# Fitting a nanobody to a DUF6314 domain-containing protein

The surface covered by this nanobody, on a DUF6314 domain-containing protein, consisted of beta strands and nearby loops. It offered exposed strand backbone for hydrogen bonding, a small hydrophobic patch, and a mix of acidic and basic side chains. Every structure and binding effect described here was predicted by computation, and none was measured.

Target sequence: MTLGQQDFAGTWQIARQIDDRHAGQRDTFAGHAVLTPDGADGLRYHETGVLRLGDGQGFRAERVYLWTFGADGIAVRFSDGREFHTFAPDGMAAGTDHPCGADYYRVTYDFTRWPAWQSVWNVTGPAKNYTMTSAYRRG

Starting nanobody: QLQLVESGGGLVQAGGSMRLSCAASRNIDIDTMGWHRQAPGKQRELVAKILDEELIYADSVKGRFTISRDNTKNTVYLQMNSLKVEDTAVYYCAAQPSSTLRIYWGQGTQVTVSS

Modelled complex:
Amino acid sequence: MTLGQQDFAGTWQIARQIDDRHAGQRDTFAGHAVLTPDGADGLRYHETGVLRLGDGQGFRAERVYLWTFGADGIAVRFSDGREFHTFAPDGMAAGTDHPCGADYYRVTYDFTRWPAWQSVWNVTGPAKNYTMTSAYRRG
Amino acid sequence: QLQLVESGGGLVQAGGSMRLSCAASRNIDIDTMGWHRQAPGKQRELVAKILDEELIYADSVKGRFTISRDNTKNTVYLQMNSLKVEDTAVYYCAAQPSSTLRIYWGQGTQVTVSS
């Protein structure tokens, strides 16, 4: 099933786990993503929530991405417009890899249980070695 | 080596606003840039940081402080609003390049909030 802009628009609940092998701990994030129109073919992805590092205190955390829907899938950019990755919103899909300096970001998306979906990021680098699994449900 | 040049700081009345800036001396990939502070007699604590485009804030400054980054200038900013006397501290810029485990620190800038 190929998903479009209207399928993603709105509010999503996020439950996220981060298996941080560099720090030797598991972190969690719980929050929301709100996807709102951003031009004719775009959505602004705004995520907010509480990040808990290991068993420690929680911190307020947020991030913004810009999504552009096109014939070949969804292009994701950082809030300043720099390219991040692209993915196909269909089935189990590997997004394009994102090298960033000495770091390397890989993502797989799973849309097979829509409207529940998830992303799994694997990130490696000199000071990074973590897997981040984000589960999304309509909110 | 990476050098961090801080600017801003000074004296401000409670309820006021102030903006700190920190520029990195080299145009290299920096994973994390942020601000810590140390009040007299206290340990240095995280105020806010940017890690992989994620903005992270201590609870004590939530809703009052905003961190931002201009990647074209390798500069991080801390906008501090609704300042309280307990925000008085030396504020330190910190950065970690993606290529190293080393964390680089600025020399610090004093922020004093008077009642």

Residues are numbered sequentially along each chain, without an antibody numbering scheme. In the starting model, the binder's second antigen-binding loop, CDR2, supplied much of the interface. Its Leu55 and Tyr57 paired backbone to backbone with target Glu62 and Arg60, while its Asp52, Glu53 and Glu54 formed salt bridges with target Lys128, Arg82 and Arg63, respectively. Each variant was made from, and compared with, the best design up to that point, called the template.

Variant 1. Asp31→Ser in CDR1, combined with Ser99→Asp in CDR3, scored far below the template. Binder Asp31 had formed a salt bridge with target Lys128, whereas Ser99 had only grazed target Pro126. The variant could not be placed reliably on the target. The lost charge pair or the new negative charge may have been responsible, but neither swap was tested alone.

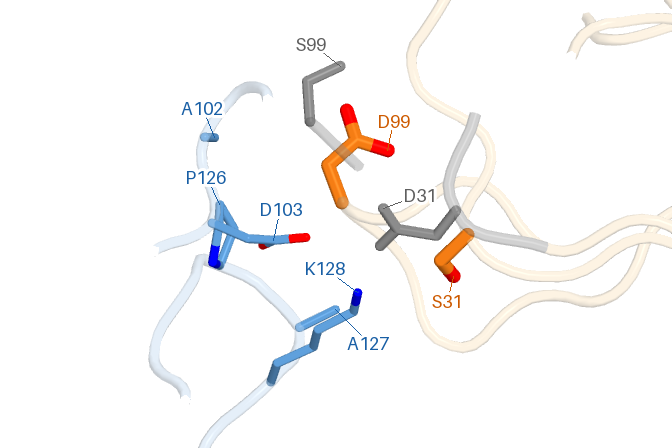
Asp31→Ser and Ser99→Asp near target Asp103, Pro126 and Lys128, with old side chains in gray, new ones in orange and target residues in blue. The close-ups each come from a single predicted structure, whose polar contacts are dashed; the text follows the consensus of the predictions, so the two can differ.

Variant 2. Leu55→Ile in CDR2 was predicted to weaken binding greatly. Leucine had rested against target Glu62 while their backbones shared a hydrogen bond, and with isoleucine no dependable binding arrangement emerged. Isoleucine branches closer to the backbone, so its shape may have fitted this spot poorly, though the contacts did not explain so large an effect.

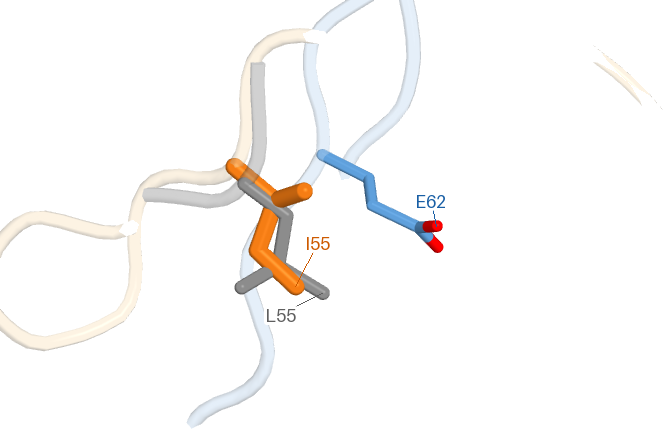
Leu55→Ile beside target Glu62, with the variant overlaid on the template's pose.

Variant 3. With Asp52→Gly and Glu53→Asp together in CDR2, predicted affinity fell steeply. Binder Asp52 had engaged target Tyr105 through a hydrogen bond and Lys128 through a salt bridge, while Glu53 had lain against target Phe78 and paired with Arg82. The new complex was too uncertain to interpret. Glycine removes one carboxylate and aspartate shortens the reach of the other, so either swap could have disrupted this network.

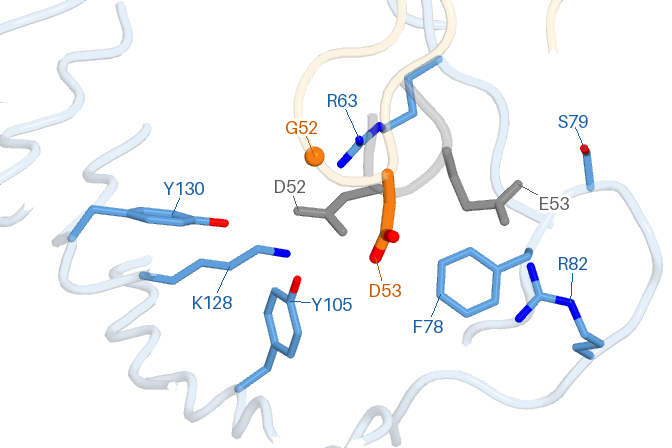
Asp52→Gly and Glu53→Asp among target Phe78, Arg82, Tyr105 and Lys128.

Variant 4. Leu101→Arg in CDR3 outperformed the template in silico. Leucine had touched target Ala127, whereas arginine lay against target His22 and hydrogen-bonded to it. A long side chain with a polar tip probably suited these loops because it could both pack and donate a hydrogen bond. This variant became the template.

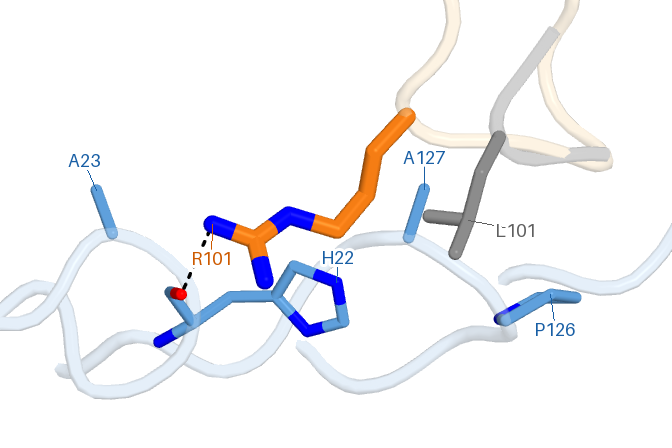
Leu101→Arg near target His22 and Ala127.

Variant 5. Arg101→Ile, at the same CDR3 position, scored below the template. Isoleucine gave up target His22 and settled on Ala127, much as leucine had. A new hydrogen bond from binder Asp29 to the backbone of target Gly101 evidently did not compensate. Both aliphatic residues had now trailed arginine, suggesting that the His22 interaction mattered, and Arg101 stayed.

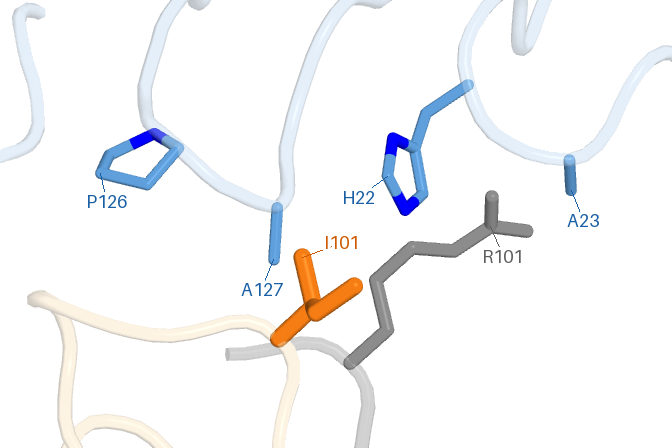
Arg101→Ile near target His22 and Ala127.

Variant 6. The CDR2 pair Leu55→Tyr and Tyr57→Asn was predicted to be strongly deleterious. These positions had held the backbone hydrogen bonds to target Glu62 and Arg60, and the variant found no convincing position on the target. A bulky ring at 55, or the loss of one at 57, may have disturbed the strand pairing. Neither swap was kept.

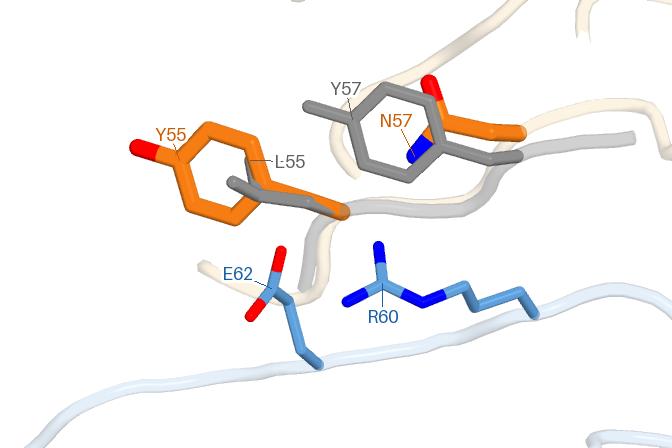
Leu55→Tyr and Tyr57→Asn alongside target Arg60 and Glu62.

Variant 7. Ile56→Met in CDR2 underperformed in silico. Isoleucine had covered the hydrophobic patch formed by target Leu51 and Phe59. Methionine kept Leu51 but lost Phe59, although binder Asp31 gained contact with target Lys128. The stiffer, branched isoleucine probably fitted against the aromatic ring better, and it was retained.

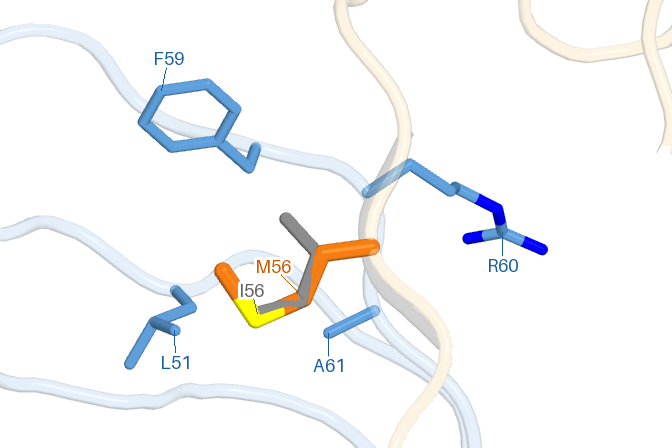
Ile56→Met by target Leu51 and Phe59.

Variant 8. Ile56→Asp, at the same site, made predicted affinity fall sharply. No trustworthy model of the complex resulted. Aspartate would put a charge where isoleucine had met target Leu51 and Phe59, and the likely cost was stripping water from a carboxylate without giving it a polar partner.

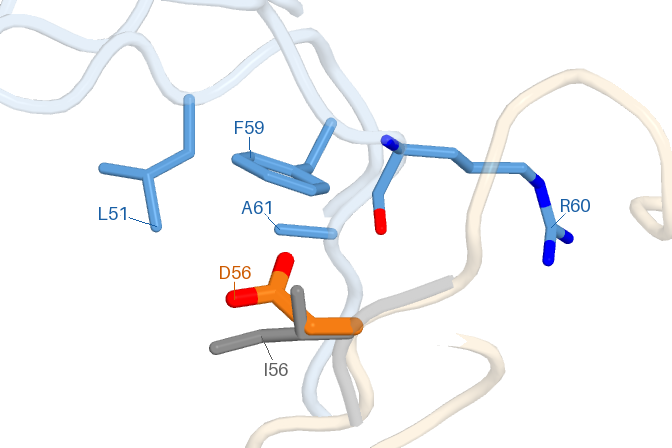
Ile56→Asp by target Leu51 and Phe59, with the variant overlaid on the template's pose.

Variant 9. Leu55→Gln in CDR2 with Arg101→Pro in CDR3 scored far below the template. The original residues had contacted target Glu62 and His22, respectively, and the variant's placement was unresolved. Proline cannot reproduce arginine's hydrogen bond and constrains the loop, while glutamine makes a nonpolar position polar. Either could have contributed, and the template stood.

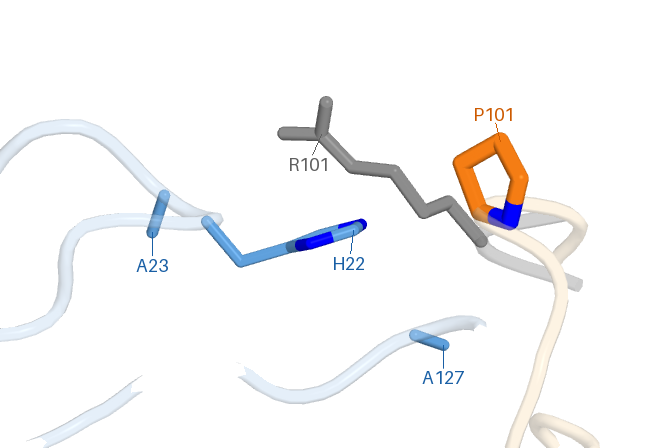
Arg101→Pro near target His22 and Ala127, with the variant overlaid on the template's pose.

Variant 10. Glu53→Gln in CDR2 was predicted to weaken binding. Glutamine still lay against target Phe78 and also reached Tyr65, but the salt bridge to target Arg82 was gone. Because glutamine is nearly the same size as glutamate, the comparison pointed to the negative charge as the useful feature.

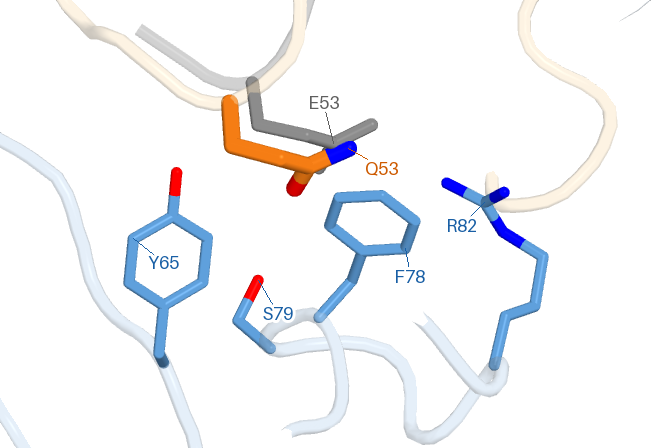
Glu53→Gln among target Tyr65, Phe78 and Arg82.

Variant 11. Thr100→Tyr in CDR3 underperformed by a wide margin in silico. Threonine had only brushed target Ala127, so lost contact hardly accounted for the result, and the variant gave no reliable complex to inspect. The large ring may have crowded the interface or reshaped the loop carrying binder Arg101.

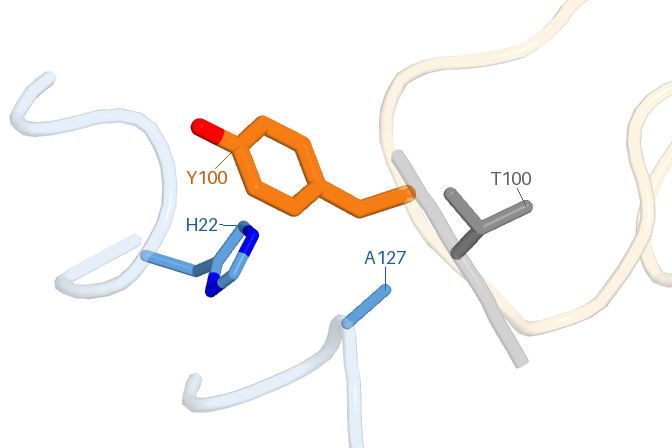
Thr100→Tyr near target His22 and Ala127.

Variant 12. Gln96→Val, also in CDR3, was predicted to be deleterious. Glutamine had made glancing contact with target Ala127, and valine made no consistent contact with the target. That small difference left the outcome unexplained, though an effect on loop shape was possible.

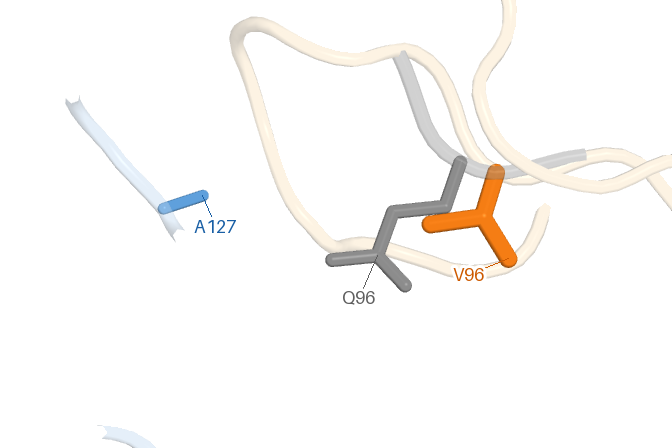
Gln96→Val near target Ala127.

Variant 13. After Tyr57→Lys in CDR2, predicted affinity fell a long way. The backbone hydrogen bond to target Arg60 survived, but binder Glu54 lost its packing and salt bridge with target Arg63, and binder Ile56 lost target Leu51. Replacing a ring with a flexible, positive side chain near Arg60 may have unsettled the neighboring stretch of CDR2.

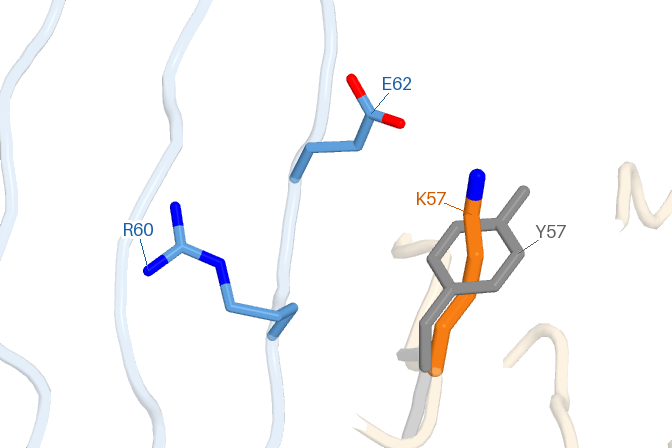
Tyr57→Lys alongside target Arg60 and Glu62.

Variant 14. Glu53→Met in CDR2 scored below the template. Methionine packed against target Phe78 and Asp80 but could not form the salt bridge with Arg82, and binder Ile56 slipped away from target Leu51. As with glutamine, added packing apparently did not replace the charge pair, so Glu53 remained.

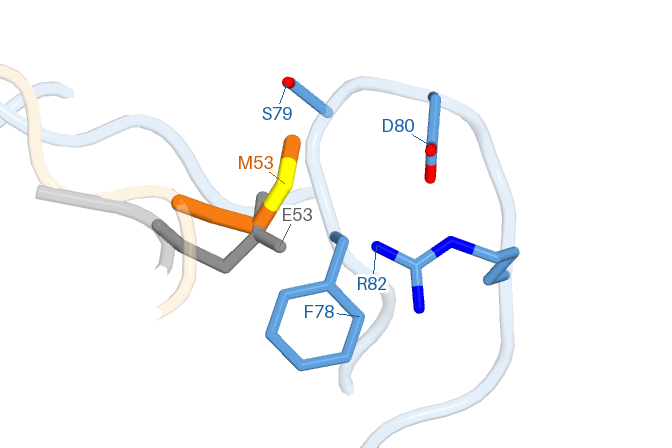
Glu53→Met among target Phe78, Asp80 and Arg82.

Variant 15. Tyr57→Phe in CDR2 was predicted to be neutral. The backbone hydrogen bond to target Arg60 persisted, and the tyrosine hydroxyl appeared dispensable. Set beside the lysine result, this suggested that the aromatic ring was the valuable part of the side chain. The template kept tyrosine.

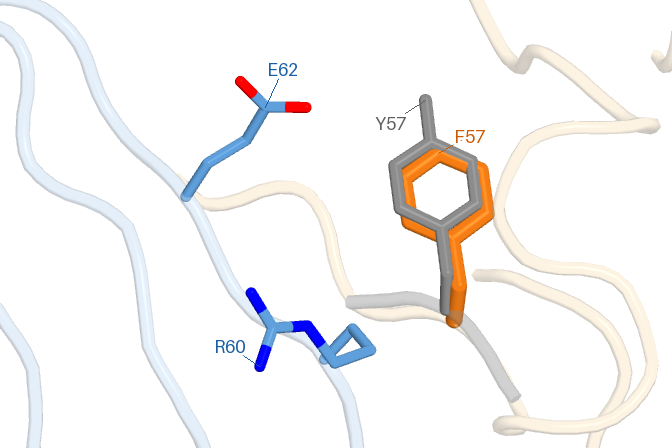
Tyr57→Phe alongside target Arg60 and Glu62.

Variant 16. Ile30→His in CDR1 and Glu54→Val in CDR2 together raised predicted affinity. Ile30 had made no lasting target contact, whereas histidine nestled against target Cys100 and Gly101. Valine gave up glutamate's salt bridge to target Arg63 and its contact with Ala61, but still packed against Arg63 and removed a negative charge from beside target Glu47. Elsewhere, binder Ser98 gained a hydrogen bond to the backbone of target Ala102, and binder Arg69 came near the similarly charged target Arg82. Binder Asp31 lost both its salt bridge to target Lys128 and its unfavorable closeness to Asp103, and binder Ile56 lost target Leu51. New packing and reduced repulsion between acids may have outweighed the costs, but neither swap could be credited alone. Both entered the template.

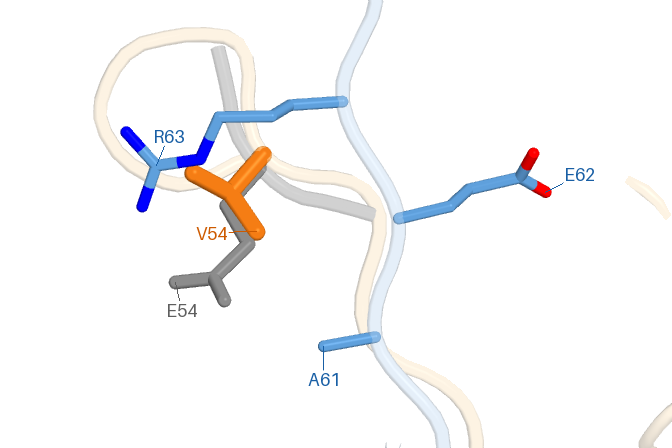
Glu54→Val beside target Ala61, Glu62 and Arg63.

Variant 17. Asp29→Leu in CDR1 was predicted to strengthen binding. In the template, aspartate had no stable partner on the target, while leucine leaned against target Arg82. Arginine offers a hydrocarbon stem and a flat face as well as a charge, which may explain why a nonpolar neighbor suited it. The swap was carried forward.

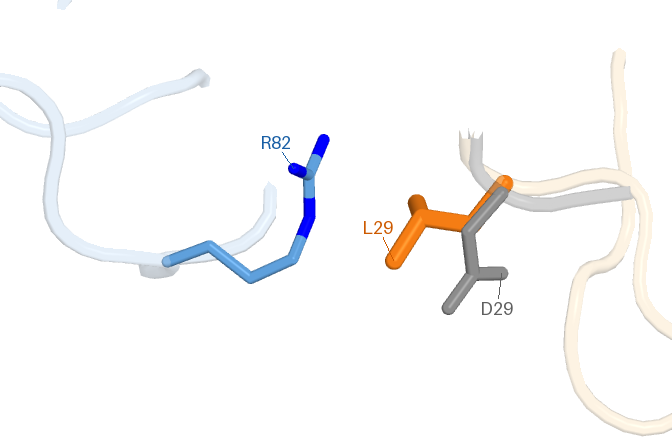
Asp29→Leu beside target Arg82.

The best design overall was variant 17, which combined Asp29→Leu, Ile30→His, Glu54→Val and Leu101→Arg. It scored far above the starting nanobody, and its interface was predicted with confidence.

Final nanobody: QLQLVESGGGLVQAGGSMRLSCAASRNILHDTMGWHRQAPGKQRELVAKILDEVLIYADSVKGRFTISRDNTKNTVYLQMNSLKVEDTAVYYCAAQPSSTRRIYWGQGTQVTVSS

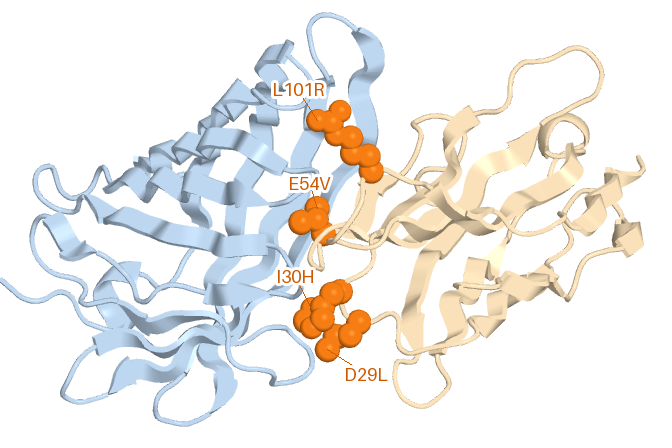
The whole final complex, with the target in pale blue, the binder in pale orange and side chains that differ from the start as orange spheres.

For this target, the predictions favored a binder built around CDR2, with the backbone at positions 55 and 57 paired to target Glu62 and Arg60. They preferred leucine at 55, isoleucine at 56 against target Phe59, and an aromatic ring at 57. Glutamate was favored at 53 for its likely reliance on target Arg82. Binder Asp52 remained anchored to target Tyr105 and Lys128, although it was never changed alone.

Around that core, the models favored arginine at 101 to reach target His22 and leucine at 29 against target Arg82. Histidine at 30 and valine at 54 were supported as a pair. The predictions argued against removing the charge at 53, putting aspartate or methionine at 56, placing lysine at 57, or using an aliphatic residue at 101. They also disfavored tyrosine at 100, valine at 96 and even isoleucine at 55, so neither a light contact nor a conservative swap made a position safe to change.